User: The target is a carbonic anhydrase from Pseudomonadota.

Target sequence: MDFLETVLQRNAEFADNDFAAELKIIPSQKTMIIGCVDPRVDPMDVLKLAPGEAAVIRNVGGRVNPALLETMAILRTVSKVGGNEVGQGWNLIVLHHTDCGISGCYHQAPELLARHMGVAEEHLAALEIDDPYKAVAVDVAALKANPRLPGGFKVSGLVYDVKTGRIDTVVPAQLLRTE

Starting minibinder: NEYEKEIIQDAMEAAVIQFDLAFKQFVKEGGDKEEFKEEIRMIVKFLLEEFKEELSEETKEELREALSEYLNSGLTEEDSKKFISRLFEIIKRN

Structure prediction before any mutation:
Amino acid sequence: MDFLETVLQRNAEFADNDFAAELKIIPSQKTMIIGCVDPRVDPMDVLKLAPGEAAVIRNVGGRVNPALLETMAILRTVSKVGGNEVGQGWNLIVLHHTDCGISGCYHQAPELLARHMGVAEEHLAALEIDDPYKAVAVDVAALKANPRLPGGFKVSGLVYDVKTGRIDTVVPAQLLRTE
Amino acid sequence: NEYEKEIIQDAMEAAVIQFDLAFKQFVKEGGDKEEFKEEIRMIVKFLLEEFKEELSEETKEELREALSEYLNSGLTEEDSKKFISRLFEIIKRN
């Protein structure tokens, strides 16, 4: 059986046994998590999230780049149309991890990575691509500095260690401006 | 302590990078010049407030002077590149 057939069988079992019809489009914990696509560090798994608790966005590196900021703007717009305000009272969590493959891209294809990050190649060093503990602080600062991000988020930066399964809090939760 | 200083420096540089993103969005959207200026003020205000303990009074004044000069410029791509470069130099010298 190929893997597509396997996951369709799993979905049939899910539909029969585990499906929860009452989940809502707005996360029950008013939480948005930005994480890496790395299969070892799925935020649902490593944070033991229950279904519907958080919105999870994943990219290469879990980085705050132009594409992420555009995704957040779209989500905020859609929520506002539905009568929901994303920002005030929400958690915004940046989750990085050790041994991230983004480092390989940096060293083998820096021009490609500069495009991913939306910066001139000469500014890649400031983004701390090789050090997730510094990188997550950089990304939290980018969120806090962005004039188009609504105030009221509680922003934090975490690093998951792939060798121990433990999370370090690098940037404790702090309130993004209240305007 | 040296490690903490590097993180703070990196965070200030991340804020300067947000200016470049704001300028690109302004050019792409054909946006209102006064709205763009306000966004730039917000970014510099963030730097001054967030890092008030880490920035010397000389650095704070240089940031204010750079902002004033830029806001009174033509806001061209050349003006913007010069402003970004100047901001990086100011925070690096701090």

Model: All the structures and outcomes discussed here come from model predictions, not from experiments.

User: What does the binder mutation F46A do in the first round?

Model: It is predicted to weaken binding sharply. F46, in the binder's second helix, rests against the target's K144 and A145, and with alanine there the model finds no reliable way to dock the binder. A lone methyl probably cannot cover the nonpolar surface that the ring does.

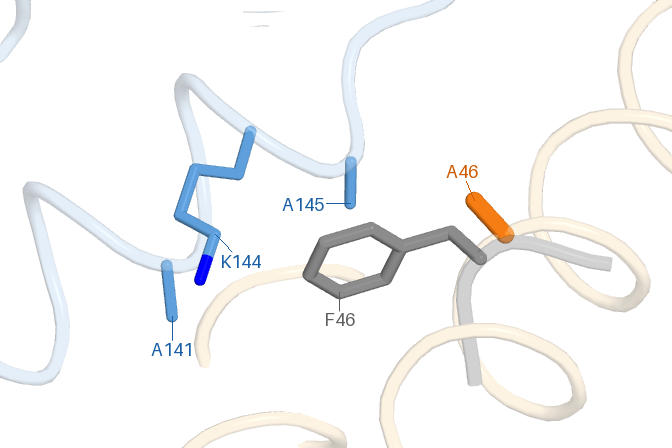
F46A near the target's A141, K144 and A145, with the old side chain gray, the new one orange and target residues blue. Throughout, dashed lines are the polar contacts of just the one model drawn; the text goes by what most predictions agree on, which may be fewer bonds.

User: What about I17V, in the first helix?

Model: This variant is predicted to bind much worse. I17 grazes the target's V119 and L127, while the shorter valine reaches only V119. Elsewhere, the binder's L21 meets target P66, and its D10 leaves target V138. Lost hydrophobic reach may matter, but these small shifts hardly explain so large an effect.

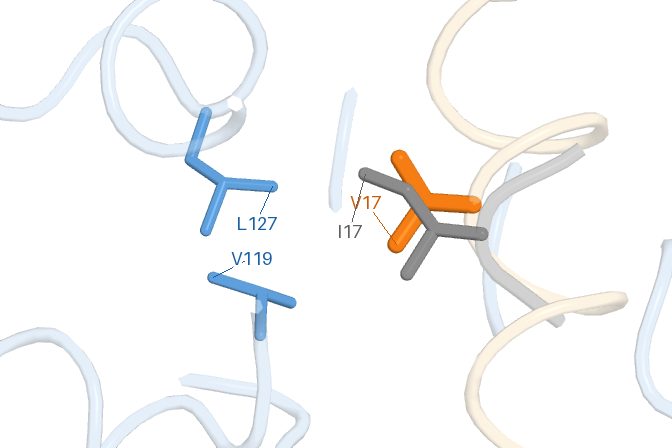
I17V beside the target's V119 and L127.

User: How does E50R fare?

Model: Binding is predicted to weaken greatly. E50, in the second helix, forms a salt bridge with the target's K144, and the arginine variant has no dependable placement. The likely cause is that a positive charge now faces the lysine.

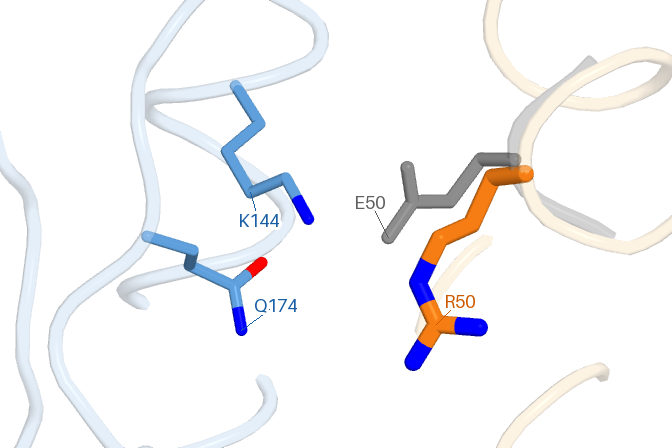
E50R laid onto the template's pose, with the target's K144 and Q174.

User: And E29Y?

Model: It is predicted to bind far worse. E29, in the first helix, pairs with the target's R148, whereas tyrosine makes no lasting contact with the target. This suggests that the negative charge is what the position contributes.

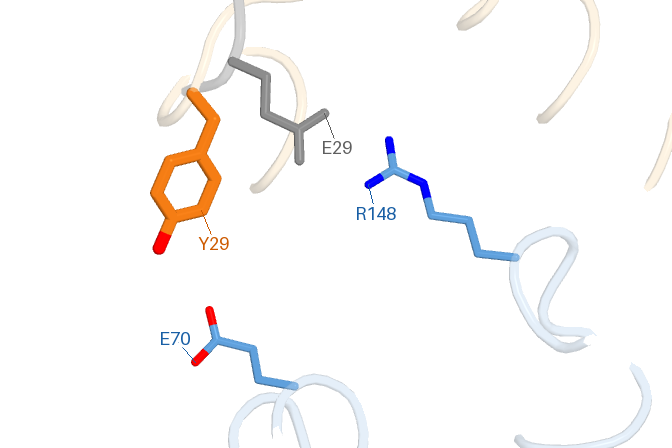
E29Y with the target's E70 and R148.

User: What happens with E50D?

Model: This mutation is predicted to weaken binding severely. The template's salt bridge to target K144 gives way to an uncertain docking, even though the charge is kept. Aspartate is one methylene shorter than glutamate, so reach seems to count as well.

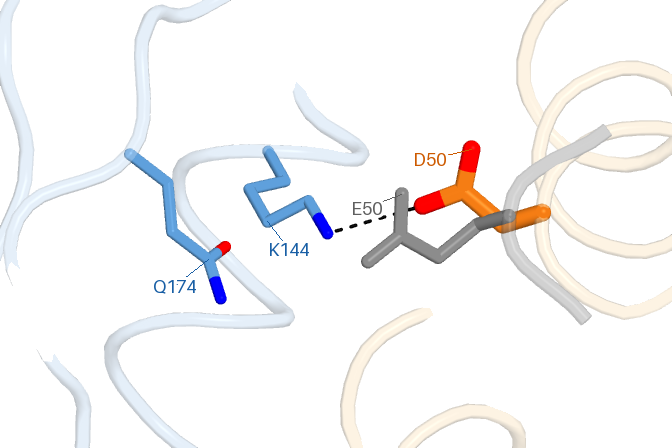
E50D with the target's K144 and Q174.

User: What does A15T do?

Model: The variant is predicted to bind worse. A15, in the first helix, only brushes the target's A145. Threonine presses against it, and the binder's L21 picks up target P66. The added contact does not explain the result, though a hydroxyl may suit this nonpolar spot poorly, and threonine favors helices less than alanine does.

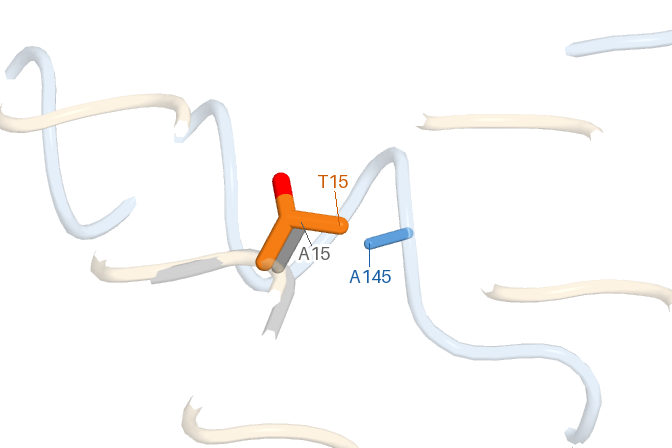
A15T next to the target's A145.

User: How about A11F?

Model: It is predicted to weaken binding by a wide margin. A11, also in the first helix, lightly touches the target's A141, and with phenylalanine the model cannot settle on a complex. A broad, rigid ring may not fit against the target's helix here.

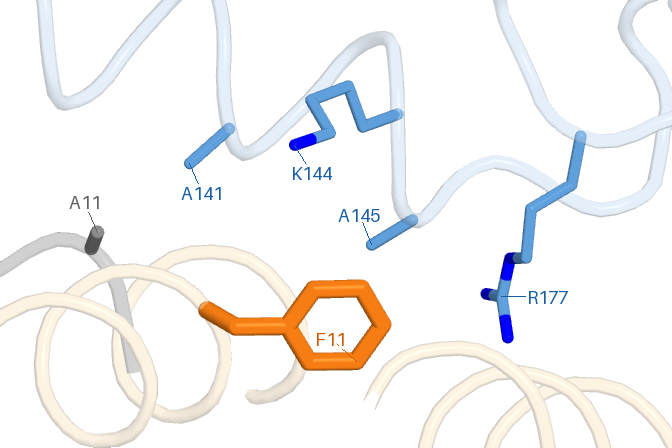
A11F among the target's A141, K144, A145 and R177.

User: What comes of A15S?

Model: Binding is predicted to weaken. Serine skims the target's A141 as well as A145. The binder's I7 and I17 gain packing on target K134 and V119, respectively, while its E6 and A14 lose packing on target K134 and V138. As with threonine, a polar side chain with less taste for helices seems a poor trade for alanine.

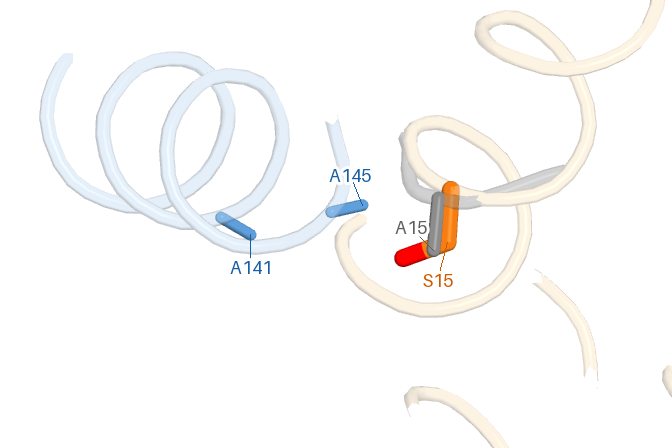
A15S near the target's A141 and A145.

User: And Q25G?

Model: That design is predicted to bind much worse. Q25 lies against the target's R148, and with glycine the binder's position becomes uncertain. Glycine removes the side chain and tends to loosen a helix, and either effect could be responsible.

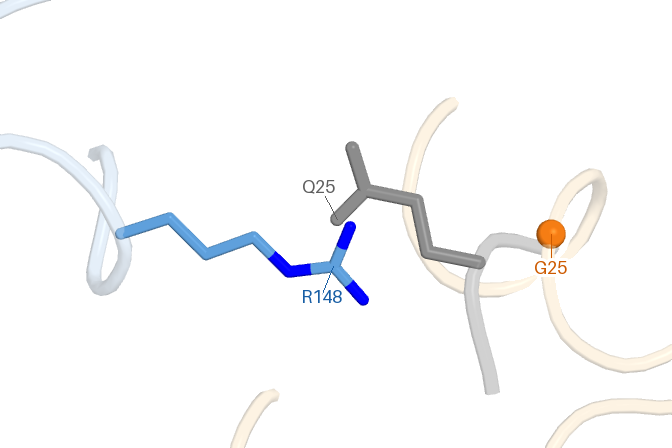
Q25G beside the target's R148.

User: What does F46Q give?

Model: It is predicted to weaken binding drastically. The ring's packing against target K144 and A145 is gone, and no convincing complex emerges. Glutamine is much larger than alanine yet also fails, which suggests that this patch needs a flat, largely nonpolar face.

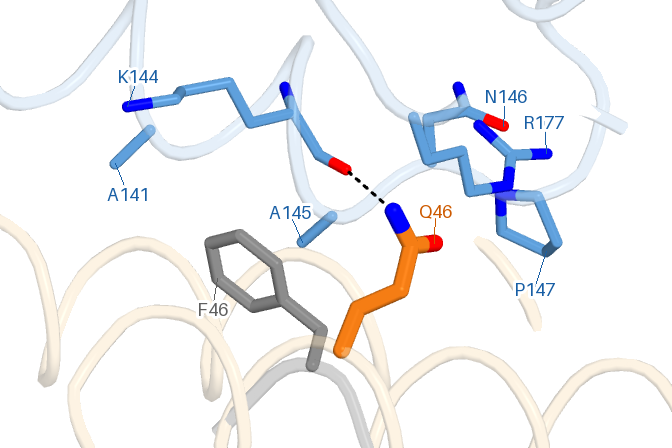
F46Q with the target's A141, K144, A145, N146, P147 and R177.

User: What about F46Y together with T76N?

Model: The pair is predicted to strengthen binding, and this design becomes the template. Y46 keeps an aromatic ring against the target's K144 and A145. Binder position 76, in a loop, has no persistent target contact as either residue, and the binder's L21 gains packing on target P66. The contacts offer no clear reason for the gain, and neither mutation can be credited alone.

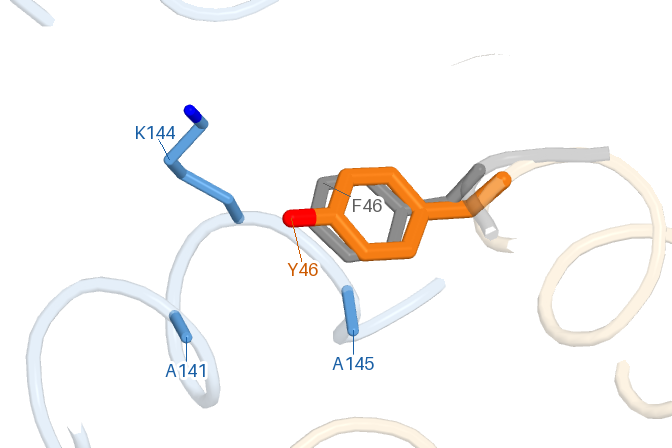
F46Y with the target's A141, K144 and A145.

User: How does L21Y do on this template?

Model: It is predicted to bind far worse. L21, in the first helix, sits against the target's P66, and the tyrosine variant yields no trustworthy docking. That leaves no contacts from which to read a cause.

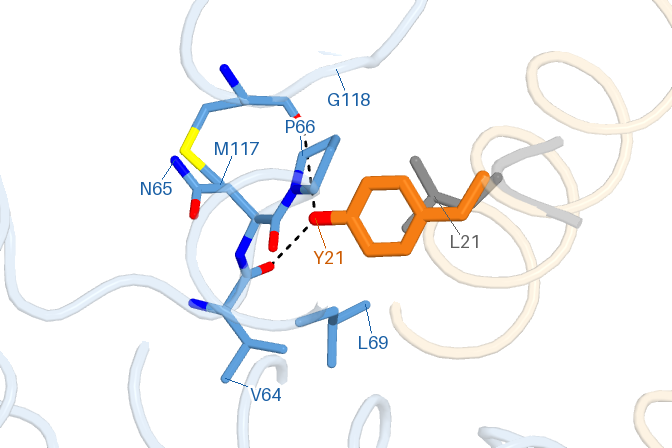
L21Y near the target's V64, N65, P66, L69, M117 and G118.

User: And A11M?

Model: This variant is predicted to bind better, so it is the new template. Where alanine just reaches the target's A141, methionine packs against both A137 and A141. The binder's I7 and I17 also engage target K134 and V119, although its D10 leaves target V138 and its K24 loses a hydrogen bond to the backbone of target G118. A slim, flexible chain can plausibly fill space over these alanines that suits phenylalanine poorly, though that mutation is made on an earlier template.

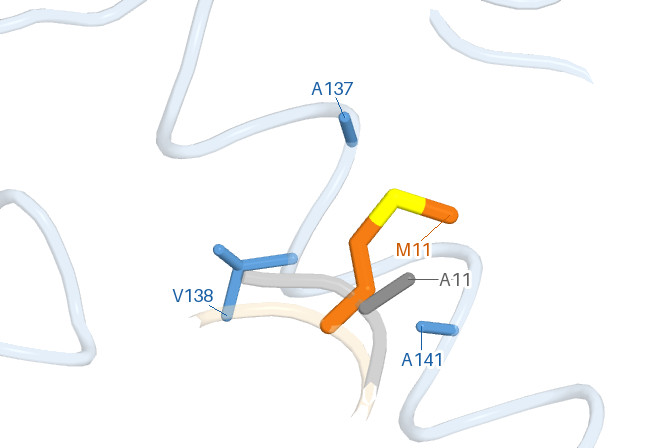
A11M with the target's A137, V138 and A141.

User: What is the effect of M42Q?

Model: It is predicted to weaken binding. In the template, M42 in the second helix lies against the target's P147 and R177, while glutamine keeps only P147. The two side chains are similar in length, so methionine's nonpolar character probably makes the difference.

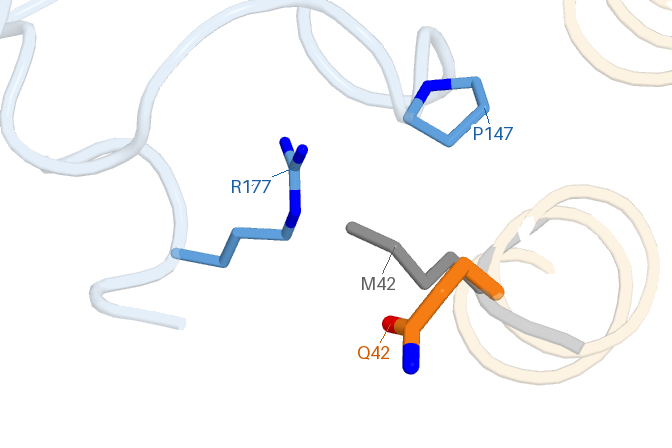
M42Q beside the target's P147 and R177.

User: What about D10L?

Model: The design is predicted to bind worse. D10, in the first helix, contacts the target's A126 and E128, close to the latter's like charge. Leucine removes that repulsion and touches target E128 and K134 instead. However, the binder's Y3, E13 and I17 lose their respective contacts with target K134, A126 and V119. Those losses may outweigh any electrostatic relief.

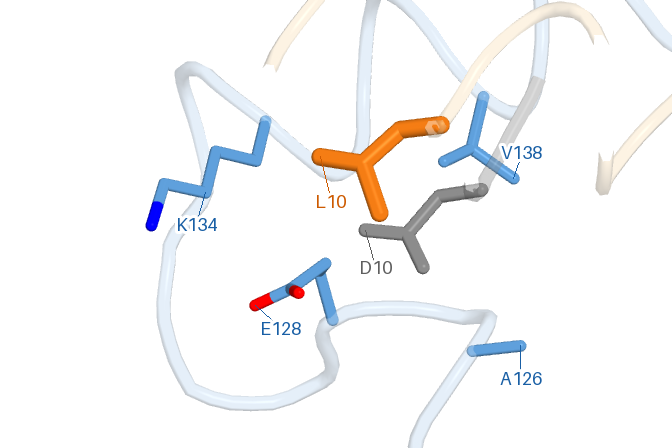
D10L among the target's A126, E128, K134 and V138.

User: How does E29S turn out?

Model: Binding is predicted to weaken substantially. The salt bridge to the target's R148 is lost, and the model no longer places the binder reliably. Small serine and large tyrosine both fail here, pointing to their shared lack of charge.

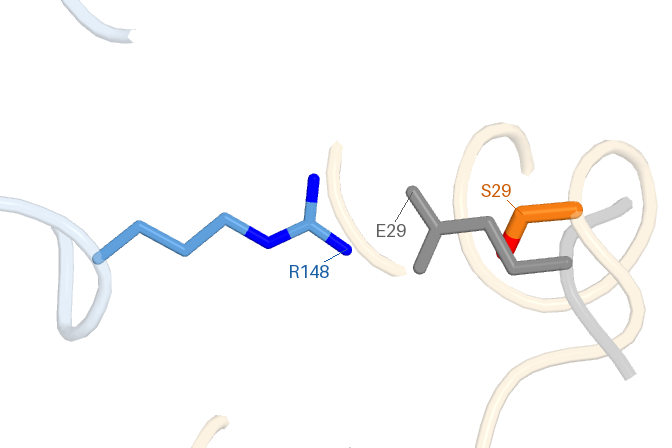
E29S next to the target's R148.

User: And L21Y on the current template?

Model: Here it is predicted to strengthen binding, and it joins the template. Leucine contacts only the target's P66, while tyrosine packs against P66, L69 and G118 and hydrogen bonds to the backbone of target M117. A ring with a polar tip suits such a mix of nonpolar surface and exposed backbone. The only sequence difference from the earlier L21Y round is the binder's M11, which may seat the first helix so that tyrosine fits, though the contacts do not show how.

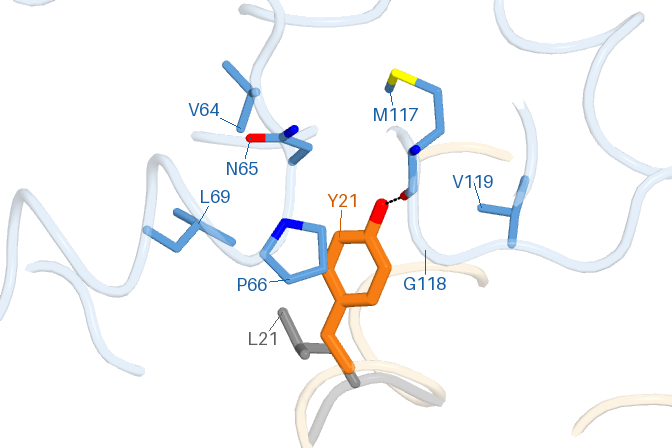
L21Y with the target's V64, N65, P66, L69, M117, G118 and V119.

User: What does E6R do?

Model: It is predicted to leave binding about the same, so the template keeps E6. That glutamate, in the first helix, forms a salt bridge with the target's K134. Arginine instead pairs with target E128 and hydrogen bonds to the backbone of target A125, while the binder's M11 slips off target A137. With both charges available on the target, the gains and losses appear to cancel.

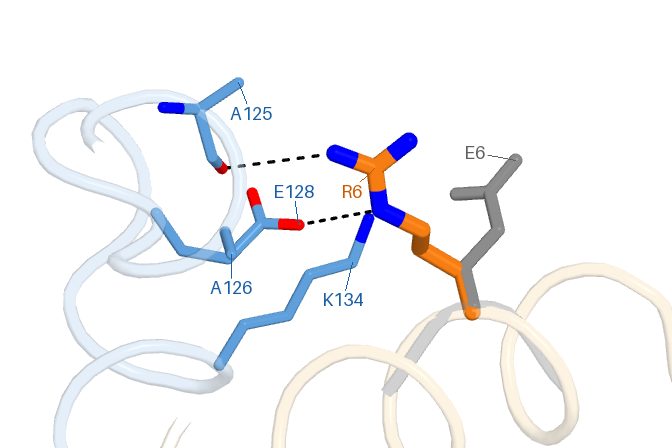
E6R with the target's A125, A126, E128 and K134.

User: Which design is best overall?

Model: The one carrying A11M, L21Y, F46Y and T76N. It is predicted to bind far better than the starting design, and its interface is modelled with confidence.

Final sequence: NEYEKEIIQDMMEAAVIQFDYAFKQFVKEGGDKEEFKEEIRMIVKYLLEEFKEELSEETKEELREALSEYLNSGLNEEDSKKFISRLFEIIKRN

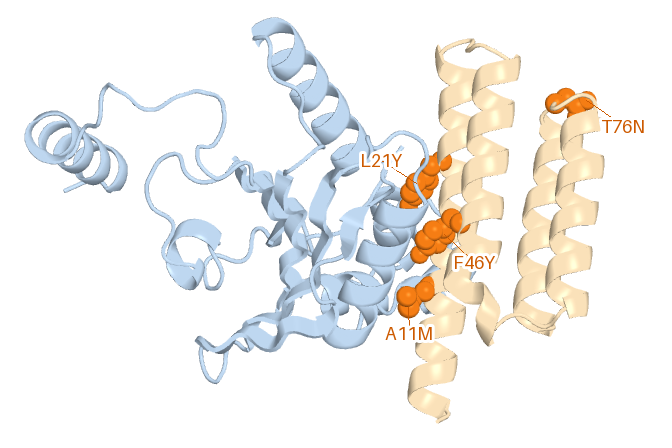
The whole final complex, with the target pale blue, the binder pale orange and side chains that differ from the start as orange spheres.

User: So what does this target want from a binder?

Model: The predictions favor nonpolar packing from the binder's first two helices, supported by salt bridges. On the first helix, that means flexible methionine at 11 over the target's A137 and A141, isoleucine at 17 against target V119 and, with M11 present, tyrosine at 21 by target P66, L69 and M117. On the second, it means methionine at 42 against target P147 and R177, and an aromatic ring at 46 over target K144 and A145.

They also favor glutamates at binder positions 29 and 50, facing the target's R148 and K144, with the binder's Q25 beside that arginine. The binder's Q18 and E39 contact target N146 and R148, respectively, but neither is tested by mutation. Binder position 6 accepts either glutamate or arginine.

The predictions argue against removing the ring at binder position 46, neutralizing 29, and shortening or reversing the charged side chain at 50. They also disfavor leucine at 10, phenylalanine at 11, serine or threonine at 15, valine at 17, glycine at 25 and glutamine at 42. Each preference belongs to the template it is computed on, as the opposite outcomes for L21Y show.